# Nanobody mutations against a Tannerella forsythia lipocalin-like domain-containing protein

Target sequence: MKQQIILWIGALLLLTAAAGCEKKDQASSIEGKWSLIKKQGGFSEEKTFEINEVLCIFYSNGLVEVKTTLSPAPFLSEGTYKYSLTSEKVIIINGKSYEFSINQHQLRLIDNAVSDGDIFEFRKI

Starting nanobody (both chains are numbered sequentially): QVQLVESGGGLVQAGGSLRLSCAASGRTSSIYNMGWFRQAPGKERDIVAAIMWRSGRTYYADSVKGRFTISRDNAKNTVYLQMNSLKPEDTAVYYCNAVQIPRGSPGFSSSWGQGTQVTVSS

In silico complex, binder last:
Amino acid sequence: MKQQIILWIGALLLLTAAAGCEKKDQASSIEGKWSLIKKQGGFSEEKTFEINEVLCIFYSNGLVEVKTTLSPAPFLSEGTYKYSLTSEKVIIINGKSYEFSINQHQLRLIDNAVSDGDIFEFRKI
Amino acid sequence: QVQLVESGGGLVQAGGSLRLSCAASGRTSSIYNMGWFRQAPGKERDIVAAIMWRSGRTYYADSVKGRFTISRDNAKNTVYLQMNSLKPEDTAVYYCNAVQIPRGSPGFSSSWGQGTQVTVSS
Repeated sequence: MKQQIILWIGALLLLTAAAGCEKKDQASSIEGKWSLIKKQGGFSEEKTFEINEVLCIFYSNGLVEVKTTLSPAPFLSEGTYKYSLTSEKVIIINGKSYEFSINQHQLRLIDNAVSDGDIFEFRKI
Repeated sequence: QVQLVESGGGLVQAGGSLRLSCAASGRTSSIYNMGWFRQAPGKERDIVAAIMWRSGRTYYADSVKGRFTISRDNAKNTVYLQMNSLKPEDTAVYYCNAVQIPRGSPGFSSSWGQGTQVTVSS
């Protein structure tokens, strides 16, 4: 984990000393299989997806596998990417930073929330 | 969820102006952005303009840049579209849209108004 970077990026808003404890709980919470259900572009209509059309499988080893039959891919192209949780509110996937929010059933990723960033909502399966 | 009510549409000659309004009511506290889309007969609905609710940052489709201005009144939860130098190709039903990102949930939602007709005669 890149703890020192989390401290200033995530910590510009919050803690970081608790990253170790909350990192374990947070990593455990995101691990598993997530299906994209909605995407909202900043300048386009909301698009919805069926379960299993776009899958993200987060592994404990810091890899996420993306599976999709859609072209163009609505999130990431099919493949395996590195991810890291830099704080309770920030995840890095394939080198790009997302704000995220999660509970036991839903995951939301926001890519650059200022004006034209995409919003993705996933459901745990 | 929010309810959106558009007003201000109508018939206008080319070169004229109209001002559209969209008032949001209901659960307005989580509005992320609002915007205007339009749909001409037989065509897909396309974005016209959008405004980020907190920052005020705006976006315009190329076809309306310099002629249309989006603005907001956060106290009234209302977005406006000032349409100047109107052309016949601006004829469409104009729809208000709002995107919400609630704080207590990792979801988001999008709401649409019923639309208001804008007709620009040559």

All structures and binding effects here are computed, and would take experiments to confirm.

## V99P

Q: Suppose someone swaps V99P into CDR3. Is that a predicted upgrade for binding?

A: Yes, an upgrade, and this design becomes the parent sequence. Proline rests against target Q40, as valine does. Elsewhere, binder N97 gains a hydrogen bond to Q40, while binder Y32 reaches target I110 and bonds to the target's G117 backbone. Proline restricts backbone motion, so it may help by positioning its neighbours.

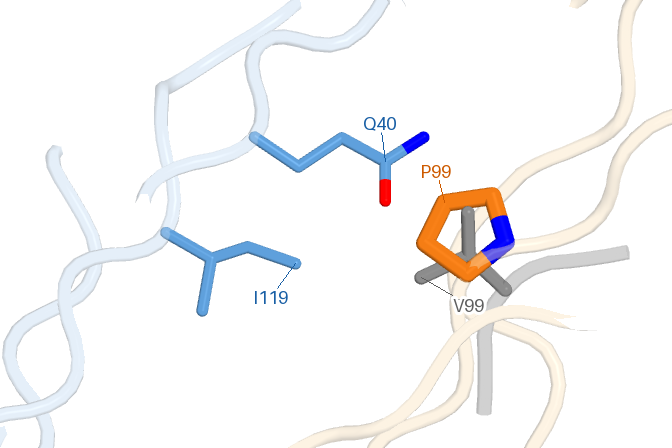
V99P near target Q40 and I119, with the old side chain gray, the new one orange and target residues blue. Here and below, any dashes link polar atoms that lie close in one sampled model; only those that persist from model to model count as bonds in the text.

## N33D

Q: Rank N33D, in CDR1, against the parent sequence: which is predicted to bind more strongly?

A: The parent, by far. Its N33 only grazes target G42, and the aspartate design has no reliable docking arrangement. A negative charge may be poorly tolerated beside the backbone carbonyls of this target loop.

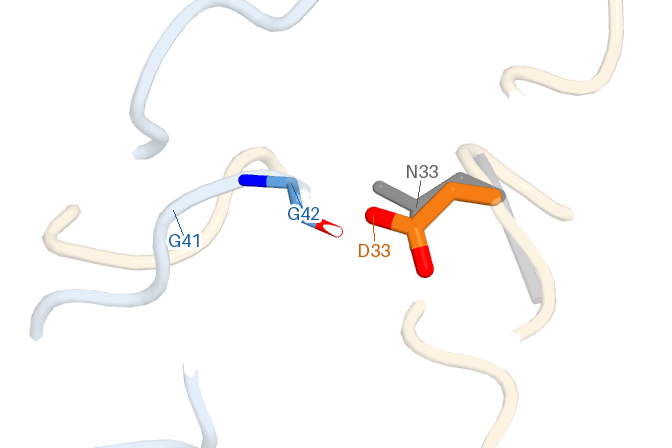
N33D overlaid on the parent pose, near target G41 and G42.

## F108H

Q: Is F108H, in CDR3, expected to raise or lower binding relative to the parent sequence?

A: Lower it, most likely by a lot. Binder F108 lies against target K38, K39, Q40, I119 and E121, and its backbone hydrogen-bonds to K38 and E121. Histidine yields no dependable complex. Its smaller, more polar ring may be a poor match for a surface that suits phenylalanine.

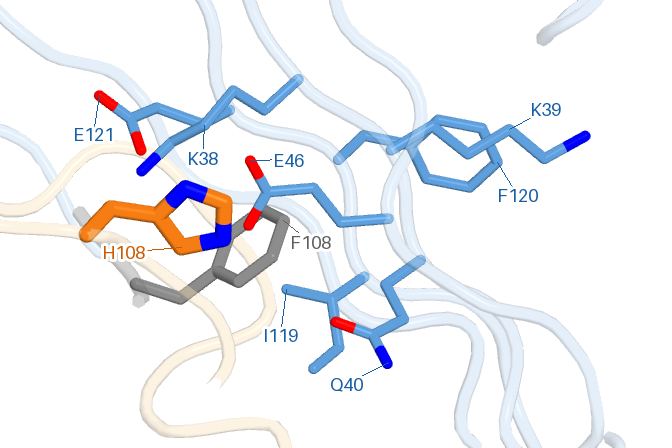
F108H overlaid on the parent pose, among target K38, Q40, I119 and E121.

## N97E

Q: Would replacing the parent sequence with N97E, at the base of CDR3, improve predicted binding?

A: No, it is a large setback. Binder N97 hydrogen-bonds to target Q40, whereas the glutamate design cannot be placed with confidence. Glutamate is longer, lacks asparagine's donor group and brings negative charge toward target E45 and E46, any of which could matter.

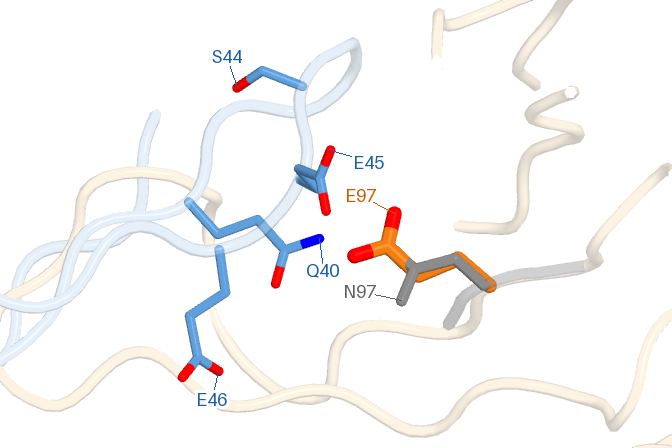
N97E overlaid on the parent pose, near target Q40, E45 and E46.

## A50K

Q: Suppose CDR2 takes A50K. Does that count as an upgrade in modelled binding?

A: No, a steep downgrade. Binder A50 sits against target F43. Lysine trades that contact for hydrogen bonding to the target backbone at G41 and G42. Binder P106 picks up target L107, but binder N97 loses its bond to Q40. The new bonds apparently do not repay putting a long, charged side chain in a nonpolar spot.

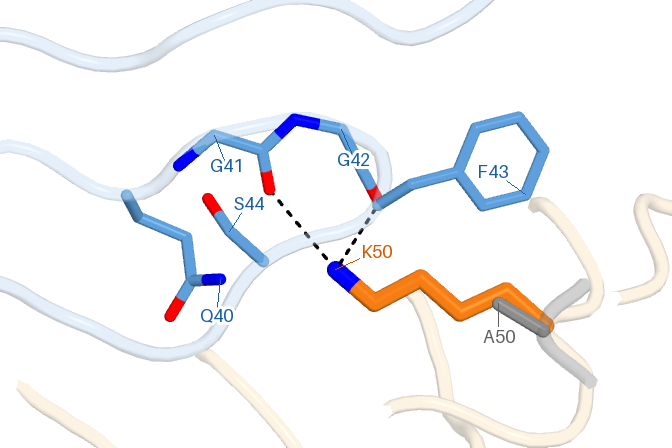
A50K beside target G41, G42 and F43.

## M52L

Q: Between the CDR2 mutation M52L and the parent sequence, which has the stronger predicted binding?

A: The variant appears stronger, and becomes the parent. Methionine contacts target G42 and D116; leucine keeps these and adds F43. Binder R54 also settles against D116. Leucine's branched, less flexible side chain may fit better between the target loops carrying F43 and D116.

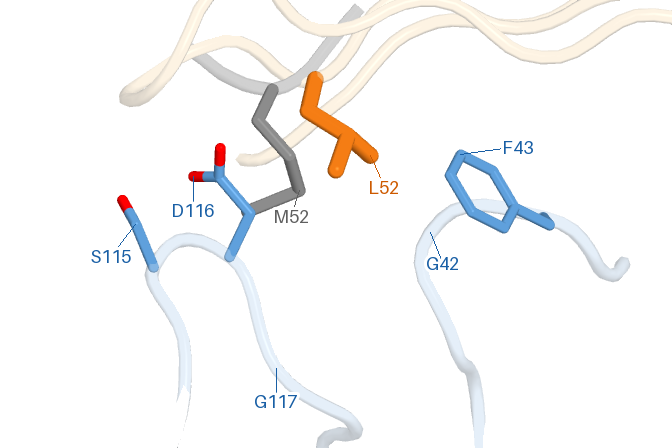
M52L with target G42, F43 and D116.

## W53F and S55H

Q: Should W53F and S55H, both in CDR2, raise or lower expected binding?

A: Most likely they lower it sharply. Binder W53 only brushes target D116, but binder S55 hydrogen-bonds to that residue through both backbone and side chain. The new design has no trustworthy binding geometry. Histidine may be too bulky to copy serine, though the two mutations cannot be judged separately.

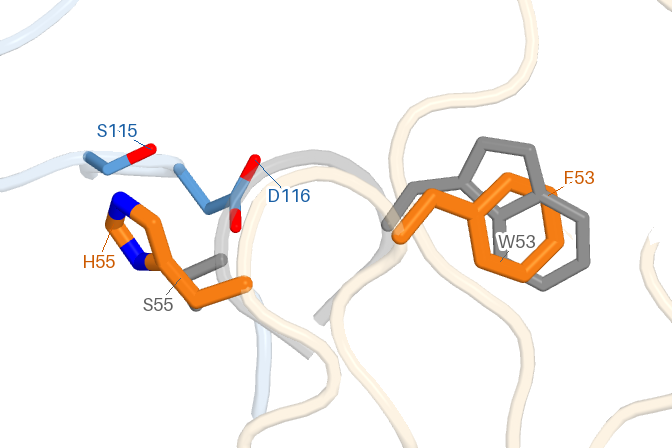
S55H and W53F overlaid on the parent pose, near target S115 and D116.

## P99R and F108Y

Q: Would a design with P99R and F108Y in CDR3 improve on the parent's predicted binding?

A: No, it is a major setback. Binder P99 and F108 both lie against target Q40, and with both replaced no convincing complex emerges. Arginine gives up proline's rigidity and adds bulk, while tyrosine adds a hydroxyl to a closely surrounded ring. Either could be responsible.

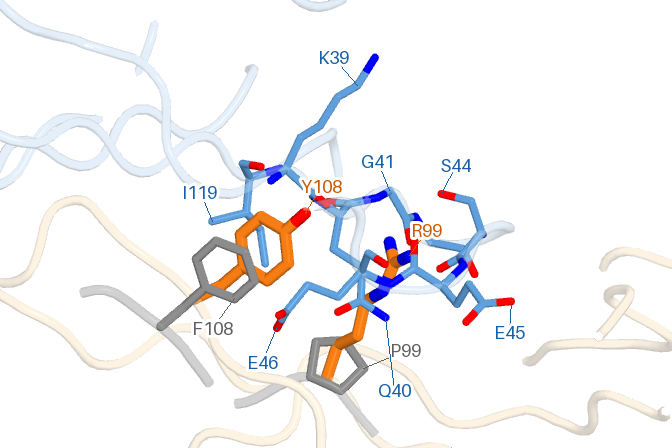
F108Y and P99R overlaid on the parent pose, around target K39, Q40 and I119.

## S55Y and S109W

Q: Say S55Y goes into CDR2 and S109W into CDR3. Is that a predicted upgrade?

A: No, a large downgrade. Binder S55 bonds to target D116, while binder S109 merely skims target K38 and E46. With large aromatics at both positions, the binding arrangement is uncertain. Crowding is plausible, and both designs that enlarge S55 fare badly, but each carries a second mutation.

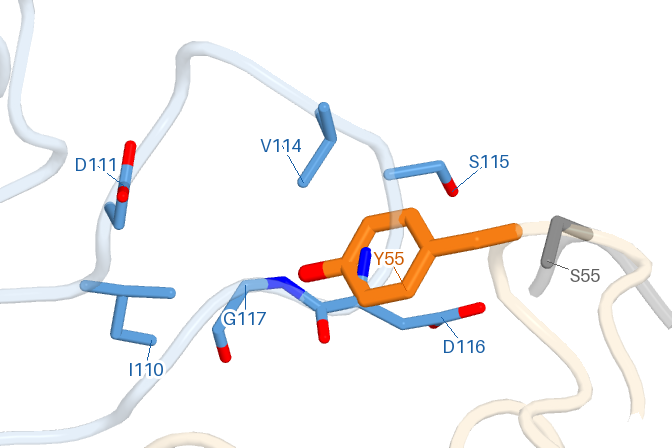
S55Y overlaid on the parent pose, near target S115, D116 and G117.

## F108G

Q: Rank F108G against the parent sequence: which is expected to hold the target more tightly?

A: The parent, by a wide margin, and the glycine design finds no reliable placement. Glycine could in principle keep the backbone bonds to target K38 and E121, but it removes the ring that covers Q40 and I119 and loosens CDR3. Together with the histidine result, this suggests that the phenylalanine side chain itself matters.

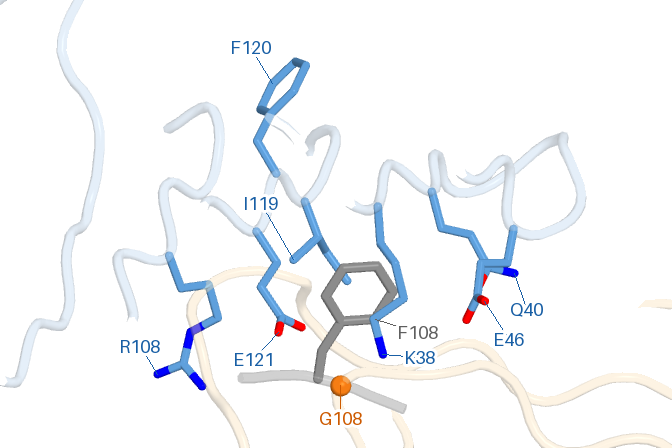
F108G overlaid on the parent pose, among target K38, Q40, I119 and E121.

## L52Y and I101L

Q: Are L52Y in CDR2 and I101L in CDR3 expected to raise or lower binding?

A: Lower it considerably, in all likelihood. Binder L52 fits against target G42, F43 and D116, and binder I101 against target R108, I110 and I119. The new design does not dock convincingly. Tyrosine may overfill its space, or leucine's different branching may spoil the fit at 101.

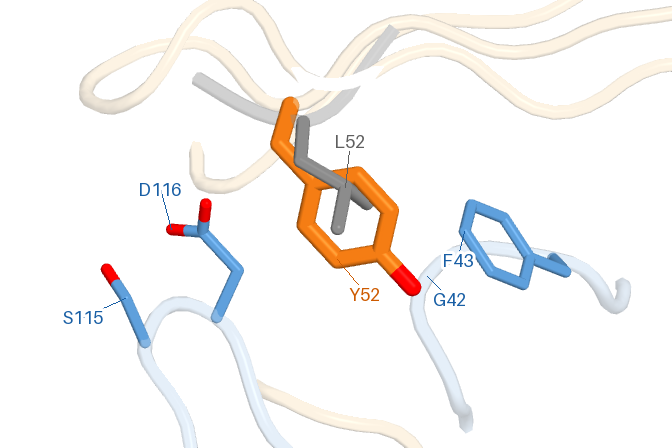
L52Y overlaid on the parent pose, near target G42, F43 and D116.

## W53R and I101M

Q: Would switching to W53R in CDR2 and I101M in CDR3 improve modelled binding?

A: No, it is a severe setback, with no dependable complex. Arginine could in principle pair with target D116, which binder W53 hardly reaches, but no benefit shows. Methionine may cover target I110 and I119 less well than the stiffer isoleucine. Tryptophan could also be supporting the binder's own loop, so the cause stays open.

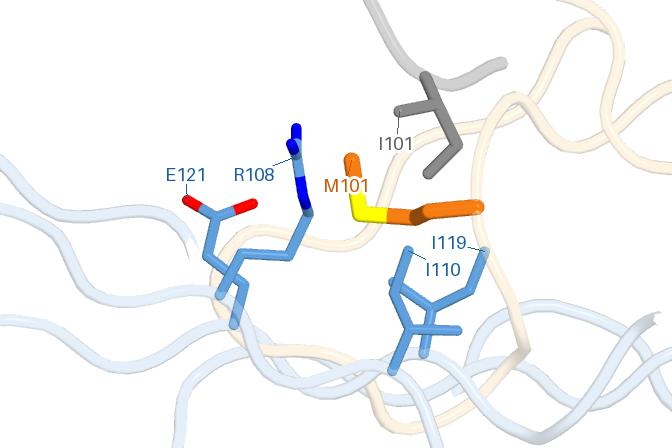
I101M overlaid on the parent pose, near target R108, I110 and I119.

## L52T and P106G

Q: Suppose someone introduces L52T in CDR2 and P106G in CDR3. Is binding predicted to get an upgrade?

A: No, a heavy downgrade. Binder P106 nestles against target S101, I102, N103 and Q106. Glycine removes that ring, while threonine offers less nonpolar surface than leucine toward target F43. The design has no well-defined docking, perhaps from lost contact at either site or a floppier CDR3.

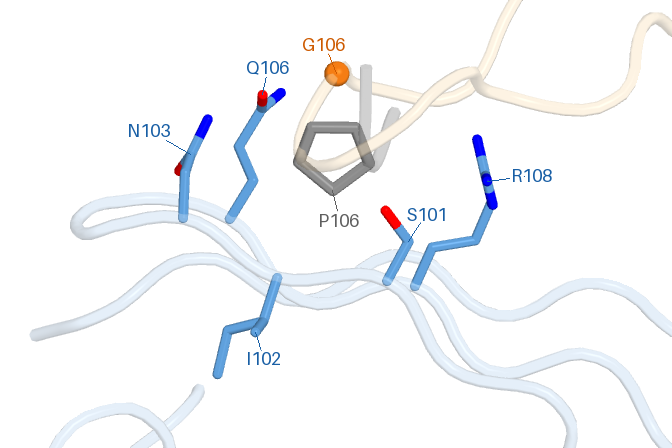
P106G overlaid on the parent pose, near target S101, I102, N103 and Q106.

## L52D and N97D

Q: Which ranks higher in predicted binding, the parent sequence or a design with L52D and N97D?

A: The parent is far stronger, and the variant cannot be reliably positioned. Aspartate at binder 52 replaces a nonpolar contact with a negative charge beside target D116. At binder 97 it removes the amide that bonds to target Q40. Both acids tried at 97 accompany large losses, though only glutamate is tested alone.

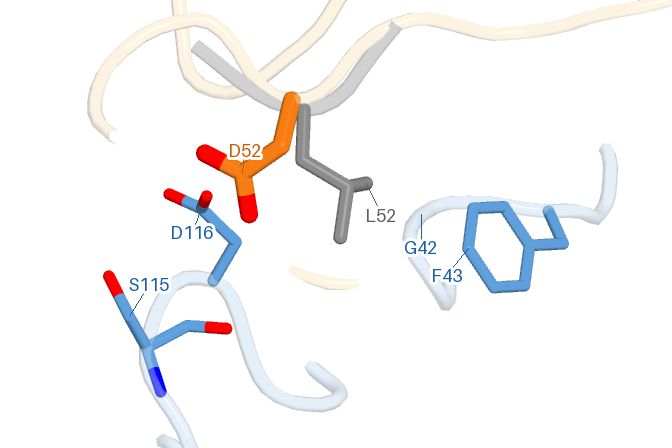
L52D overlaid on the parent pose, near target G42, F43 and D116.

## N33S and R57V

Q: Are N33S in CDR1 and R57V in CDR2 expected to raise or lower binding?

A: Raise it, most likely by a lot, and this design becomes the parent sequence. Where asparagine only grazes target G42 and D116, serine sits against G42 and hydrogen-bonds to its backbone. Binder 57 stays peripheral, trading slight contact with target V114 and S115 for slight contact with F43.

Nearby, binder Y32 gains target G42 and binder L52 gains target S115, while binder Y32 and R54 lose their contacts with D116. A small, neutral serine may let the glycine loop approach more closely, but neither mutation is tested alone, so the credit belongs to the pair.

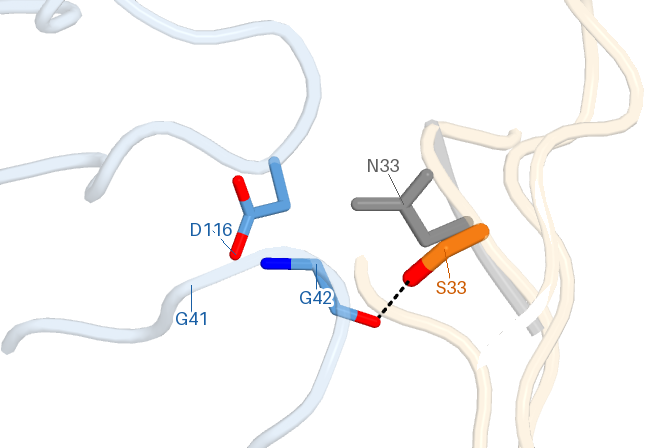
N33S beside target G41, G42 and D116.

## F108H with S33 and V57 in place

Q: Would F108H improve predicted binding in this parent sequence?

A: No, it is again a large setback. Binder F108 still bonds through its backbone to target K38 and E121 and lies against Q40 and I119, and histidine again gives no credible complex. The gains in CDR1 and CDR2 apparently cannot make up for replacing this ring.

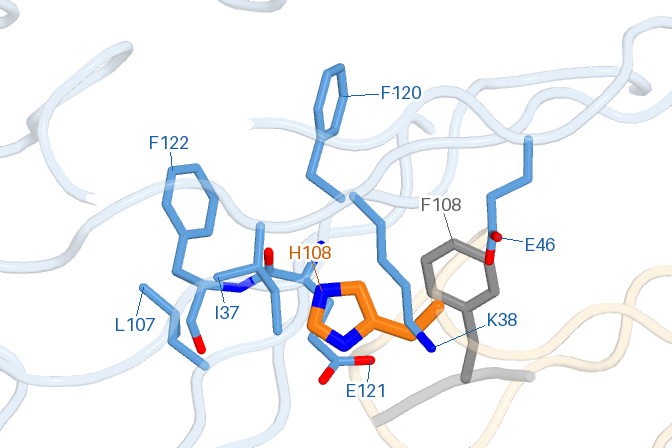
F108H overlaid on the parent pose, near target K38, F120 and E121.

## What this target wants from a binder

The best design carries N33S, M52L, R57V and V99P. It has a confidently modelled interface and is predicted to bind far better than the starting nanobody.

Final sequence: QVQLVESGGGLVQAGGSLRLSCAASGRTSSIYSMGWFRQAPGKERDIVAAILWRSGVTYYADSVKGRFTISRDNAKNTVYLQMNSLKPEDTAVYYCNAPQIPRGSPGFSSSWGQGTQVTVSS

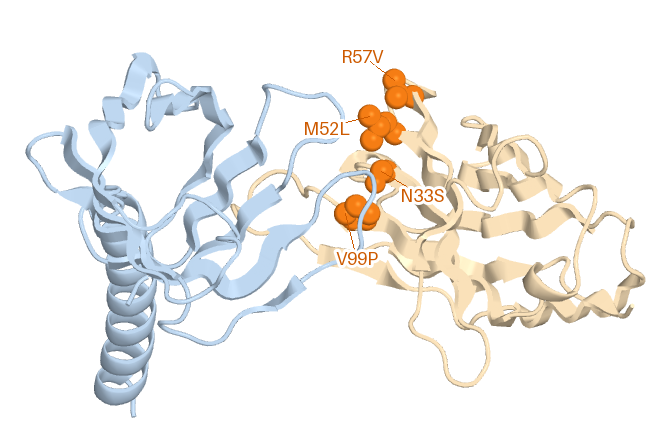
The whole final complex, with the target pale blue, the binder pale orange and side chains that differ from the start as orange spheres.

Along the target's strands, the predictions favor a shape-matched, largely nonpolar CDR3. Phenylalanine at binder 108 has the clearest support, covering target K38 to Q40, I119 and E121. Proline at 99 and neutral asparagine at 97 both meet target Q40. I101 lies against target R108, I110 and I119, and P106 against the region around target I102; both look worth keeping, although they change only in paired mutations.

At the target's G42 and F43 loop, the predictions favor compact, uncharged side chains: alanine at binder 50, leucine at 52, and serine at 33 together with valine at 57. Several untested binder positions complete the interface. I47 and Y59 flank target F43, while F37, W112 and a salt bridge from R45 engage target E45. Y32 reaches target G42, G117 and I119, and the S105 and G107 backbones bond to target R108.

The predictions disfavor acids at binder 33 and 97, lysine at 50, and histidine or glycine at 108. Less directly, they argue against bulky rings at 55 and against tyrosine, threonine or aspartate at 52. A new hydrogen bond is not enough in itself if it displaces a good nonpolar fit.